Side-chain changes in an antibody Fv against a GNAT family acetyltransferase

The starting design was an antibody Fv modelled against a GNAT family N-acetyltransferase from Pseudomonadota.

Target sequence: MHQAALHTIPAALREYFTITEIDHADLLAADLFQRKFGSPPPLAGHHLVALHRADDGVVRVAGYSHAGEFGDVCLIGGACTDGPVMRCLPPAHAGAIRAAGGVWYLLIKYMFARYADRCEAFFGYCGDPRALEVDLAAGFVPAGPQHLLVHWHKPLHDNVRRALIAKVDALGPF

Starting design: VH: QVQLVQSGAEVKKPGASVKVSCKASGYDFIYHSIHWVRQAPGQGLEWMGYIFGSGFDIKYNEKFKGKATMTSDTSASTAYMELSSLRSDDTAVYYCARLIFLPWELEDYWGQGTTVTVSS VL: DIVMTQSPSTLSASVGDRVTITCKASQSVEDELAWYQQKPGKAPKLLISDASFLPSGVPSRFSGSGSGTEFTLTISSLQPDDFATYFCQQSYSTPFTFGQGTKLEIK

The two are predicted to dock like this:
């Protein structure tokens, strides 16, 4: 059970909004990912979707992100929020999600909780200032190299932190 | 309360430089961007660039690269913009601003503006 | 650079009128479009973010619509406090360019 991850979503939102991992991104996220990136979503790693369920039972994908394992660290990327879907939601629901941090913020917090025991640190890569403010608010900090972000959820010795940063920096943008 | 307080008006001769300060309070300075916007007399608004309070990320409008230098002092929660080799067409009001990027933020914050006058 | 073009440049109207100001982007900015109000001698103040979101404290007579390349600011019933200059700004891609402004004047 992913109880800690479920509790990253405020209780009042859980009646109509959830985040879950799916085995194959293309069934639920391909349209969103294609609109944002011009390509199919990646095949490997953990695929997360943010879902809204209307009172009539219609479920919409409001957002997607990817959590990829890279040795002993987790890389968070592939993020997209569906603006058209958010504009179609009941104003009260869209407003409450926005007040709780928005779709991308909630996806990050969920992934930090969901995969905490699977990695020594989380890394992100962000060159967009709007997304960067959300990333920092969610718990990412600058890692040093340009655009590279890290979340230190475990105590690690400084030499281990430097080695992890160097390893991920060598990978380049993700 | 979030507040941005800018340094006072400056009168300069062509060729000099000026450093405008923007002191932030009421929030965690290092995790947010400060944007610089100018407005020449009788003209519209012109975005100059941003700097994060930590100094981690800086972006200039190419028009002002070489003219403007943005820095931050995290211990003083203060952003700076220095204008070099001043010319008469650098005469403007210069604003610092914290724009809405976080969804729970329900208003933007602007400094009061700093008038820089360049005259021979 | 994404060019933001506002129309009209100047608009004359009376208290109680419905007014519409448009902003066109030279390429898609999705919904990353803000509207600001500026009064003489004052810093700009945000009216609308993300094309249509109304920040706290902004009167409900203001509304925004549009996405992609065309955006509209509407004031449903003009009040004396609304006579000002209005700017759009895109935050999709740096430089975060402003429109040239629309001056709303009393008729």
């Amino acid at each position: 059970m992913h109880q800690a991850a479920l509790h990253t979503i405020p209780a009042a939102l859980r009646e109509y909004f959830t985040i879950t991992e799916i085995d194959h991104a293309d069934l639920l996220a391909a349209d969103l990912f294609q609109r944002k990136f011009g390509s199919p979503p990646p095949l490997a790693g953990h695929h997360l979707v943010a879902l809204h369920r209307a009172d009539d039972g219609v479920v919409r994908v409001a957002g997607y992100s990817h959590a990829g394992e890279f040795g002993d660290v987790c890389l968070i990327g592939g993020a997209c929020t569906d603006g058209p879907v958010m504009r179609c939601l009941p104003p009260a629901h869209a407003g409450a999600i926005r007040a709780a941090g928005g779709v991308w913020y909630l996806l990050i917090k969920y992934m930090f909780a969901r995969y905490a025991d699977r990695c020594e640190a989380f890394f992100g890569y962000c060159g967009d200032p709007r997304a960067l403010e959300v990333d920092l608010a969610a718990g990412f900090v600058p890692a040093g190299p340009q655009h590279l972000l890290v979340h230190w959820h475990k105590p690690l010795h400084d030499n281990v932190r430097r080695a992890l940063i160097a390893k991920v920096d060598a990978l380049g943008p993700f | 309360q979030v507040q941005l307080v800018q340094s006072g008006a400056e009168v300069k001769k062509p060729g000099a430089s000026v450093k405008v300060s923007c002191k932030a309070s009421g929030y965690d300075f290092i995790y947010h961007s400060i944007h610089w916007v100018r407005q020449a007399p009788g003209q519209g608004l012109e975005w100059m660039g941003y700097i994060f309070g930590s100094g981690f990320d800086i972006k200039y409008n190419e028009k002002f690269k070489g003219k403007a230098t943005m820095t931050s002092d995290t211990s003083a929660s203060t952003a700076y913009m220095e204008l070099s080799s001043l010319r008469s067409d650098d005469t403007a009001v210069y604003y610092c601003a914290r724009l809405i990027f976080l969804p729970w933020e329900l208003e933007d914050y602007w400094g009061q503006g700093t008038t820089v006058t360049v005259s021979s | 650079d994404i060019v933001m073009t506002q129309s009209p440049s100047t608009l004359s109207a009376s208290v109680g009128d419905r007014v519409t100001i448009t902003c066109k982007a030279s390429q898609s900015v999705e919904d990353e479009l803000a509207w600001y109000q500026q009064k003489p001698g004052k810093a700009p103040k945000l009216l609308i973010s993300d094309a249509s979101f109304l920040p706290s404290g902004v009167p409900s007579r203001f509304s925004g619509s549009g996405s992609g390349t065309e955006f509209t600011l509407t004031i449903s019933s003009l009040q004396p406090d609304d006579f000002a200059t209005y700017f759009c700004q895109q935050s999709y891609s740096t430089p975060f360019t402003f429109g040239q402004g629309t001056k709303l004047e009393i008729k």

The VH loops gathered around the target helix running from P129 to A137, while acidic VL residues faced the target's K36, R87, R98 and R130. Numbering is sequential along each chain, not by an antibody scheme. All structures and effects on binding were computed, not measured. Each mutant was compared with the parent sequence, meaning the best design up to that point.

The first mutant changed F to S at position 56 of VH, in CDR-H2, where the ring lay against the target's L132, P142, H147 and L149. This was expected to hurt binding badly. The Fv could no longer be placed reliably. A small, neutral serine may have offered nothing to replace the lost packing, though the contacts did not settle the cause.

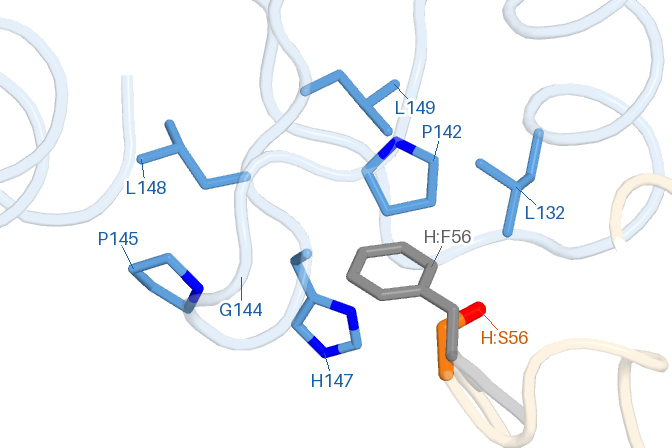
F to S at VH position 56 near target L132, P142, H147 and L149, with the old side chain gray, the new one orange and target residues blue. These views use one predicted model apiece and draw its polar contacts as dashes; some don't hold up in repeat predictions, and the text doesn't count them.

In CDR-L2, VL F53 rested on the target's R98. Changing F to Y at position 53 was expected to make little difference. Tyrosine rested on the same arginine, suggesting that its added hydroxyl neither gained nor disturbed much.

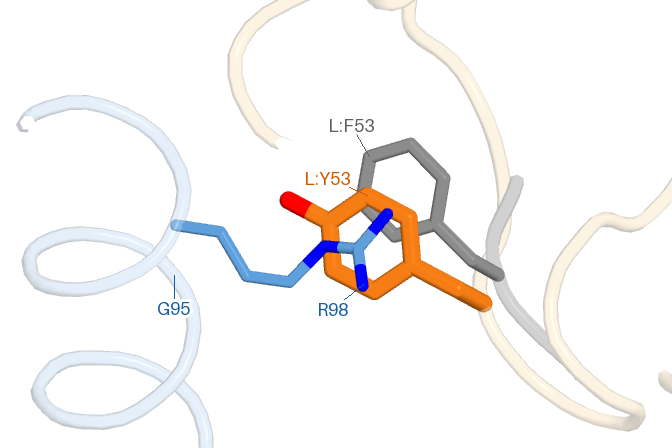
F to Y at VL position 53, with target G95 and R98.

Nearby, D to Y at position 50 of VL replaced an aspartate that formed salt bridges with the target's R98 and R130. Predicted binding suffered greatly, and the arrangement of the complex became uncertain. A bulky, neutral ring was probably a poor substitute for a compact negative charge beside arginines.

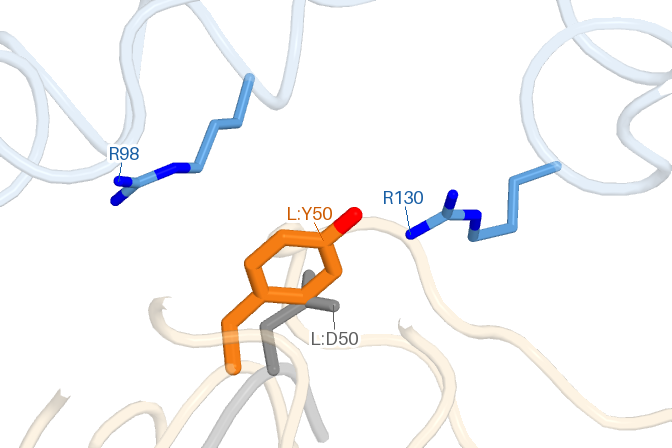
D to Y at VL position 50, with target R98 and R130.

Another mutant changed F to R at position 56 of VH, replacing the ring that touched target L132, P142, H147 and L149. It was expected to hurt severely, and gave no dependable model of the complex. A long, positively charged side chain may have been ill suited to this largely nonpolar patch.

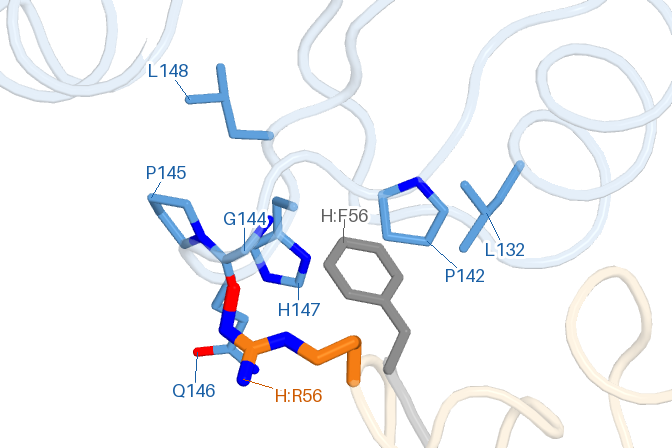
F to R at VH position 56, with target L132, P142 and H147.

Next came F to I at position 53 of VL, exchanging the ring on target R98 for a smaller, branched side chain. The change was expected to help, and this mutant became the parent sequence. Isoleucine only grazed R98, while VH P103 gained contact with target G102. Less bulk here may have let CDR-H3 settle more snugly.

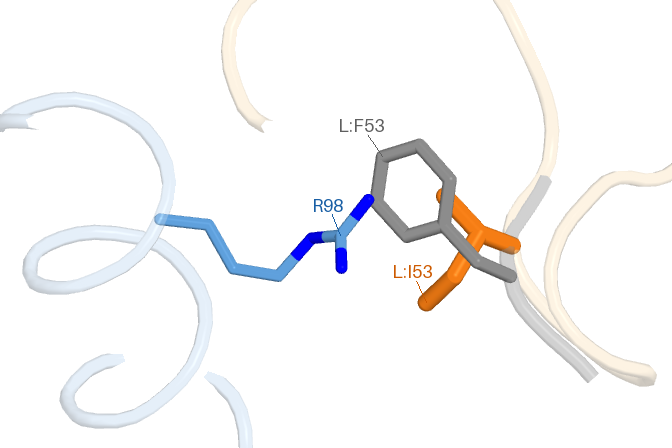
F to I at VL position 53, beside target R98.

In CDR-H1, Y to K at position 31 of VH replaced a tyrosine lying against target L136. This was expected to help binding, and it joined VL I53 in the parent sequence. Lysine still touched L136, plausibly through its hydrocarbon stem. Its charge may have suited the neighborhood of target E133, but no new salt bridge appeared to explain the gain.

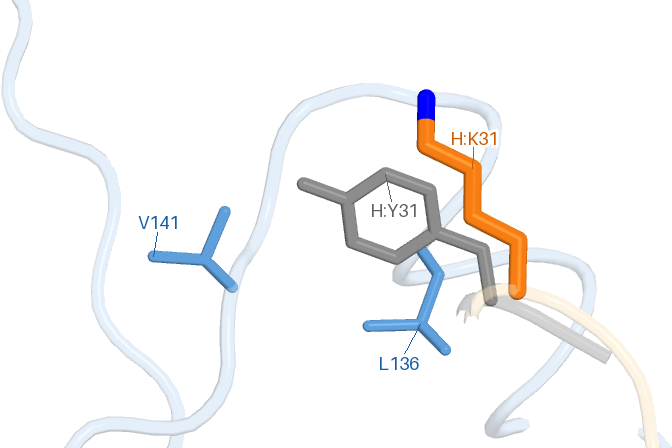
Y to K at VH position 31, with target L136 and V141.

VH S33 hydrogen-bonded to target E133 through both backbone and side chain. A change of S to V at position 33 was expected to do serious harm. No trustworthy placement emerged. Valine lacks a hydroxyl and adds branched bulk, so it probably deprived the glutamate of a partner while crowding it.

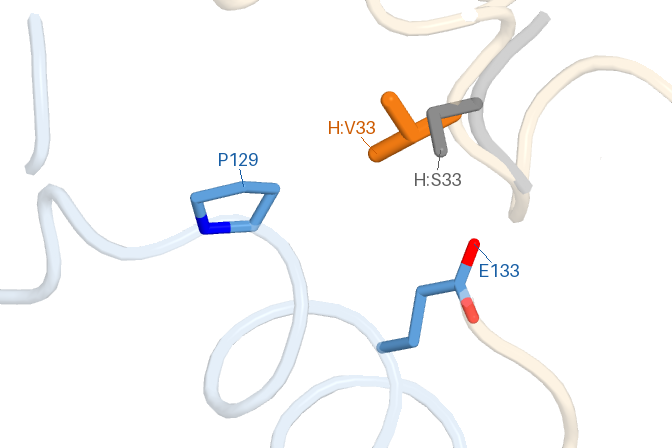
S to V at VH position 33, with target P129 and E133.

The next mutant carried D to W at position 50 of VL, whose aspartate paired with target R130 in the current parent sequence. It was expected to hurt greatly, and the Fv's position was left in doubt. Tryptophan and tyrosine both removed the charge and added bulk, so either effect could have been responsible.

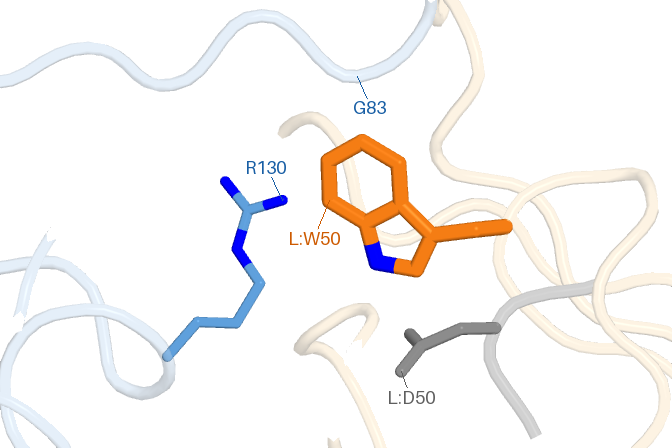
D to W at VL position 50, with target G83 and R130.

In CDR-H2, F to W at position 52 of VH enlarged a ring that lay along the target helix against P129, L132, E133 and L136. The predicted cost to binding was large, with no reliable bound structure. Phenylalanine likely fitted this surface closely enough that the wider indole had no room.

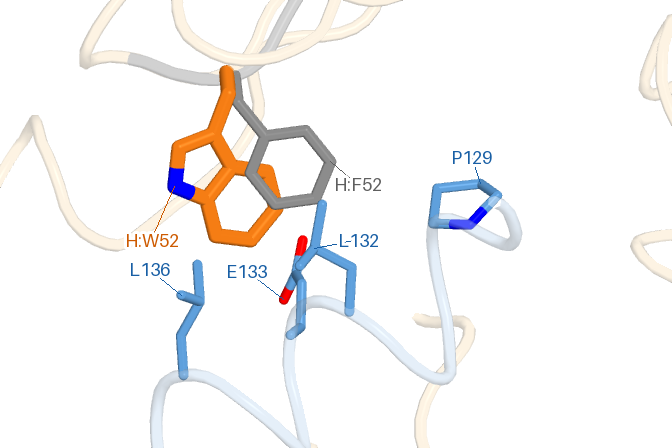
F to W at VH position 52, overlaid on the parent's pose, with target P129, L132, E133 and L136.

A change of F to D at position 56 of VH put an acid in place of the ring against target L132, P142, H147 and L149. Binding was expected to stay about the same, and the parent sequence kept phenylalanine. Aspartate touched only P142, so the ring's broad packing was apparently dispensable here. The contacts did not explain why aspartate was tolerated when serine and arginine were not, and those mutants also came from an earlier parent.

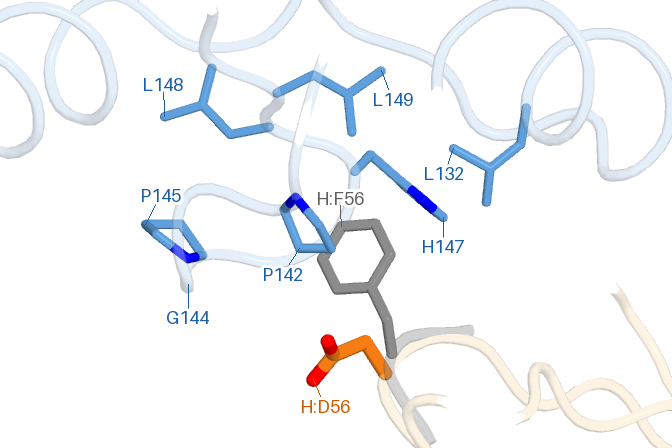
F to D at VH position 56, with target L132, P142, H147 and L149.

In CDR-L1, D to K at position 31 of VL reversed the charge of a residue salt-bridged to target R87. This was expected to hurt badly, and the complex could not be modelled with confidence. The likely reason was that an attraction had become a repulsion between positive side chains.

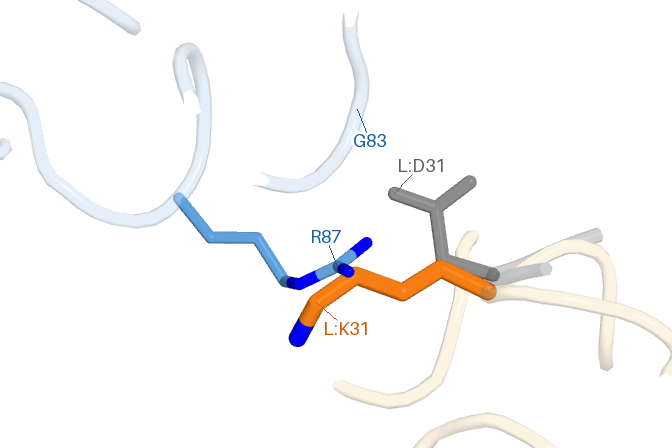
D to K at VL position 31, overlaid on the parent's pose, with target G83 and R87.

Within CDR-H3, VH P103 nestled against target R98, G101 and G102. Changing P to Y at position 103 was expected to hurt. Tyrosine kept only the contact with G101. Elsewhere, target R130 lost its packing with VL E32 and its hydrogen bond with VL S91, and VH E105 no longer sat near the like-charged target E133. Replacing a compact, rigid proline probably shifted the loop and its neighbors, outweighing any relief from repulsion.

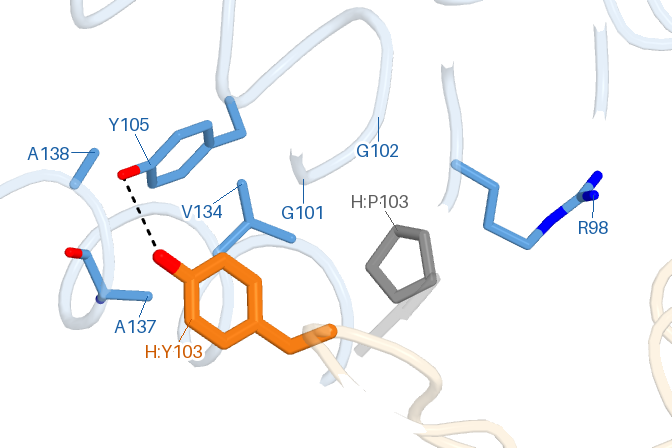
P to Y at VH position 103, with target R98, G101, G102 and Y105.

In CDR-L3, F to L at position 96 of VL removed a ring that met target P129. A large loss of binding was expected. Leucine made no consistent contact with the target, and VH F101 gave up its place against target P129, R130 and E133 to VH I100. The VL ring may therefore have both covered the proline and helped hold CDR-H3 in position.

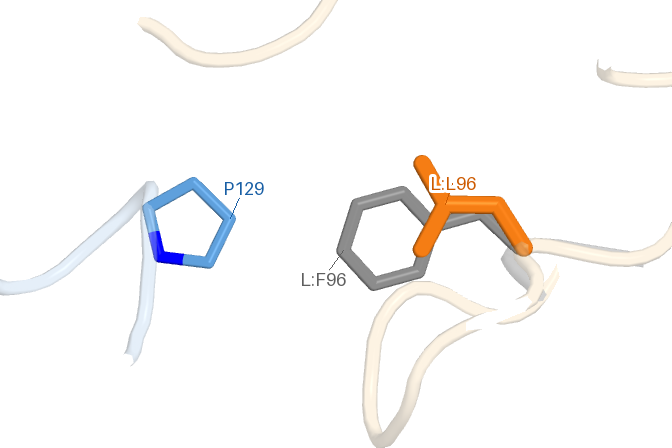
F to L at VL position 96, beside target P129.

Another mutant changed D to W at position 31 of VL, again replacing the partner of target R87. It was expected to hurt binding. Tryptophan leaned on target G83, which apparently did not make up for the salt bridge. The penalty was smaller than with lysine, consistent with losing a charge being less costly than reversing it. Packing was also lost between VH H32 and target E133, VH P103 and target G102, and VH W104 and target A99.

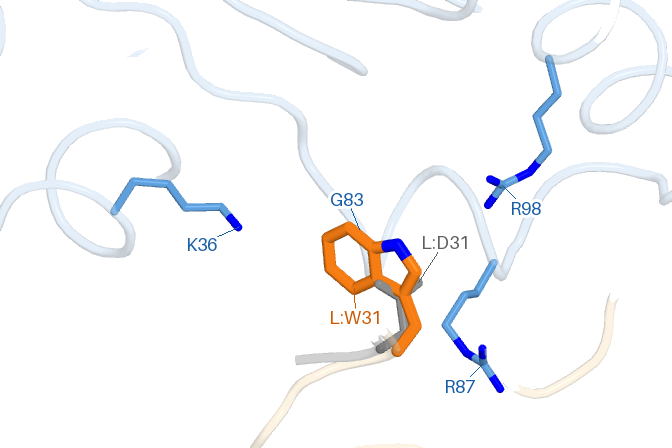
D to W at VL position 31, with target K36, G83, R87 and R98.

In CDR-H1, VH H32 pressed against target E133 and hydrogen-bonded to it. The change of H to D at position 32 was expected to hurt severely. No convincing bound arrangement remained, probably because a hydrogen-bond donor had given way to an acid that repelled the glutamate.

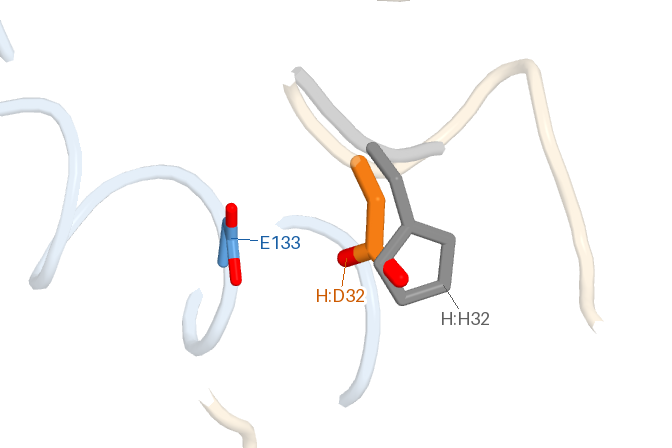
H to D at VH position 32, beside target E133.

In CDR-H3, I to A at position 100 of VH shortened a side chain that only brushed target R130. This was expected to help, and the change was kept. Alanine had no persistent target contact, but VH F56 gained packing on target Q146, and VH E105 was no longer close to target E133. The benefit was probably indirect, with a smaller residue letting the loop adjust and easing repulsion between the acids.

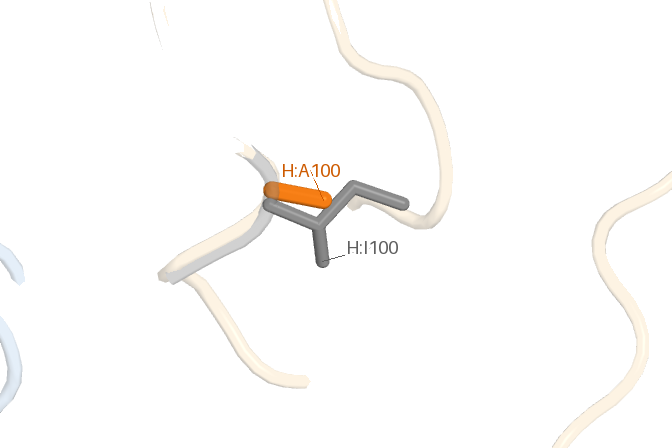
I to A at VH position 100, with no target residue near enough to be drawn.

The best design of the series combined F to I at position 53 of VL, Y to K at position 31 of VH and I to A at position 100 of VH. It was expected to bind far better than the starting design, and its interface was modelled with confidence.

Final design: VH: QVQLVQSGAEVKKPGASVKVSCKASGYDFIKHSIHWVRQAPGQGLEWMGYIFGSGFDIKYNEKFKGKATMTSDTSASTAYMELSSLRSDDTAVYYCARLAFLPWELEDYWGQGTTVTVSS VL: DIVMTQSPSTLSASVGDRVTITCKASQSVEDELAWYQQKPGKAPKLLISDASILPSGVPSRFSGSGSGTEFTLTISSLQPDDFATYFCQQSYSTPFTFGQGTKLEIK

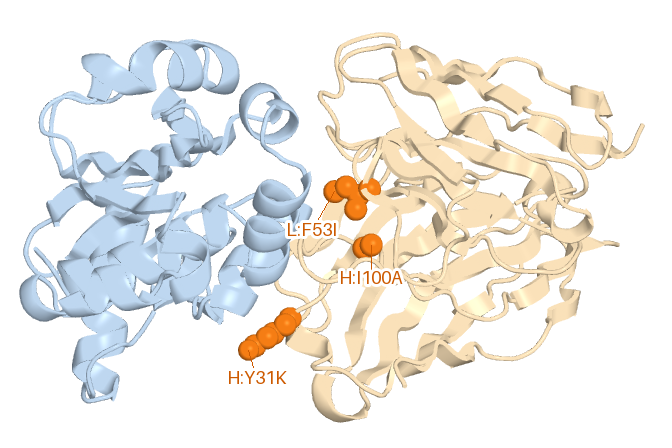
The whole final complex, with the target pale blue, the binder pale orange and side chains that differ from the start as orange spheres.

Against this target, the predictions favored hydrogen-bond donors around E133, supplied by VH H32 and S33, and closely fitted rings on the same helix, with phenylalanine at VH 52 and VL 96. VH F101, L102, P103 and W104 extended the packing, although of these only the proline was varied. On the target's basic side, the predictions favored small acids, with VL D31 facing R87 and VL D50 facing R130, which VL E32 and S91 also engaged.

Predicted gains came from giving up a ring or trimming a side chain at lightly engaged positions: isoleucine at VL 53, lysine at VH 31 and alanine at VH 100. VH 56 followed no simple rule, accepting phenylalanine or aspartate but not serine or arginine. The predictions argued against an acid at VH 32, nonpolar branching at VH 33, a larger ring at VH 52, a bulky replacement for VH P103, a shorter side chain at VL 96, and aromatic or positive residues in place of the VL aspartates facing the target's arginines.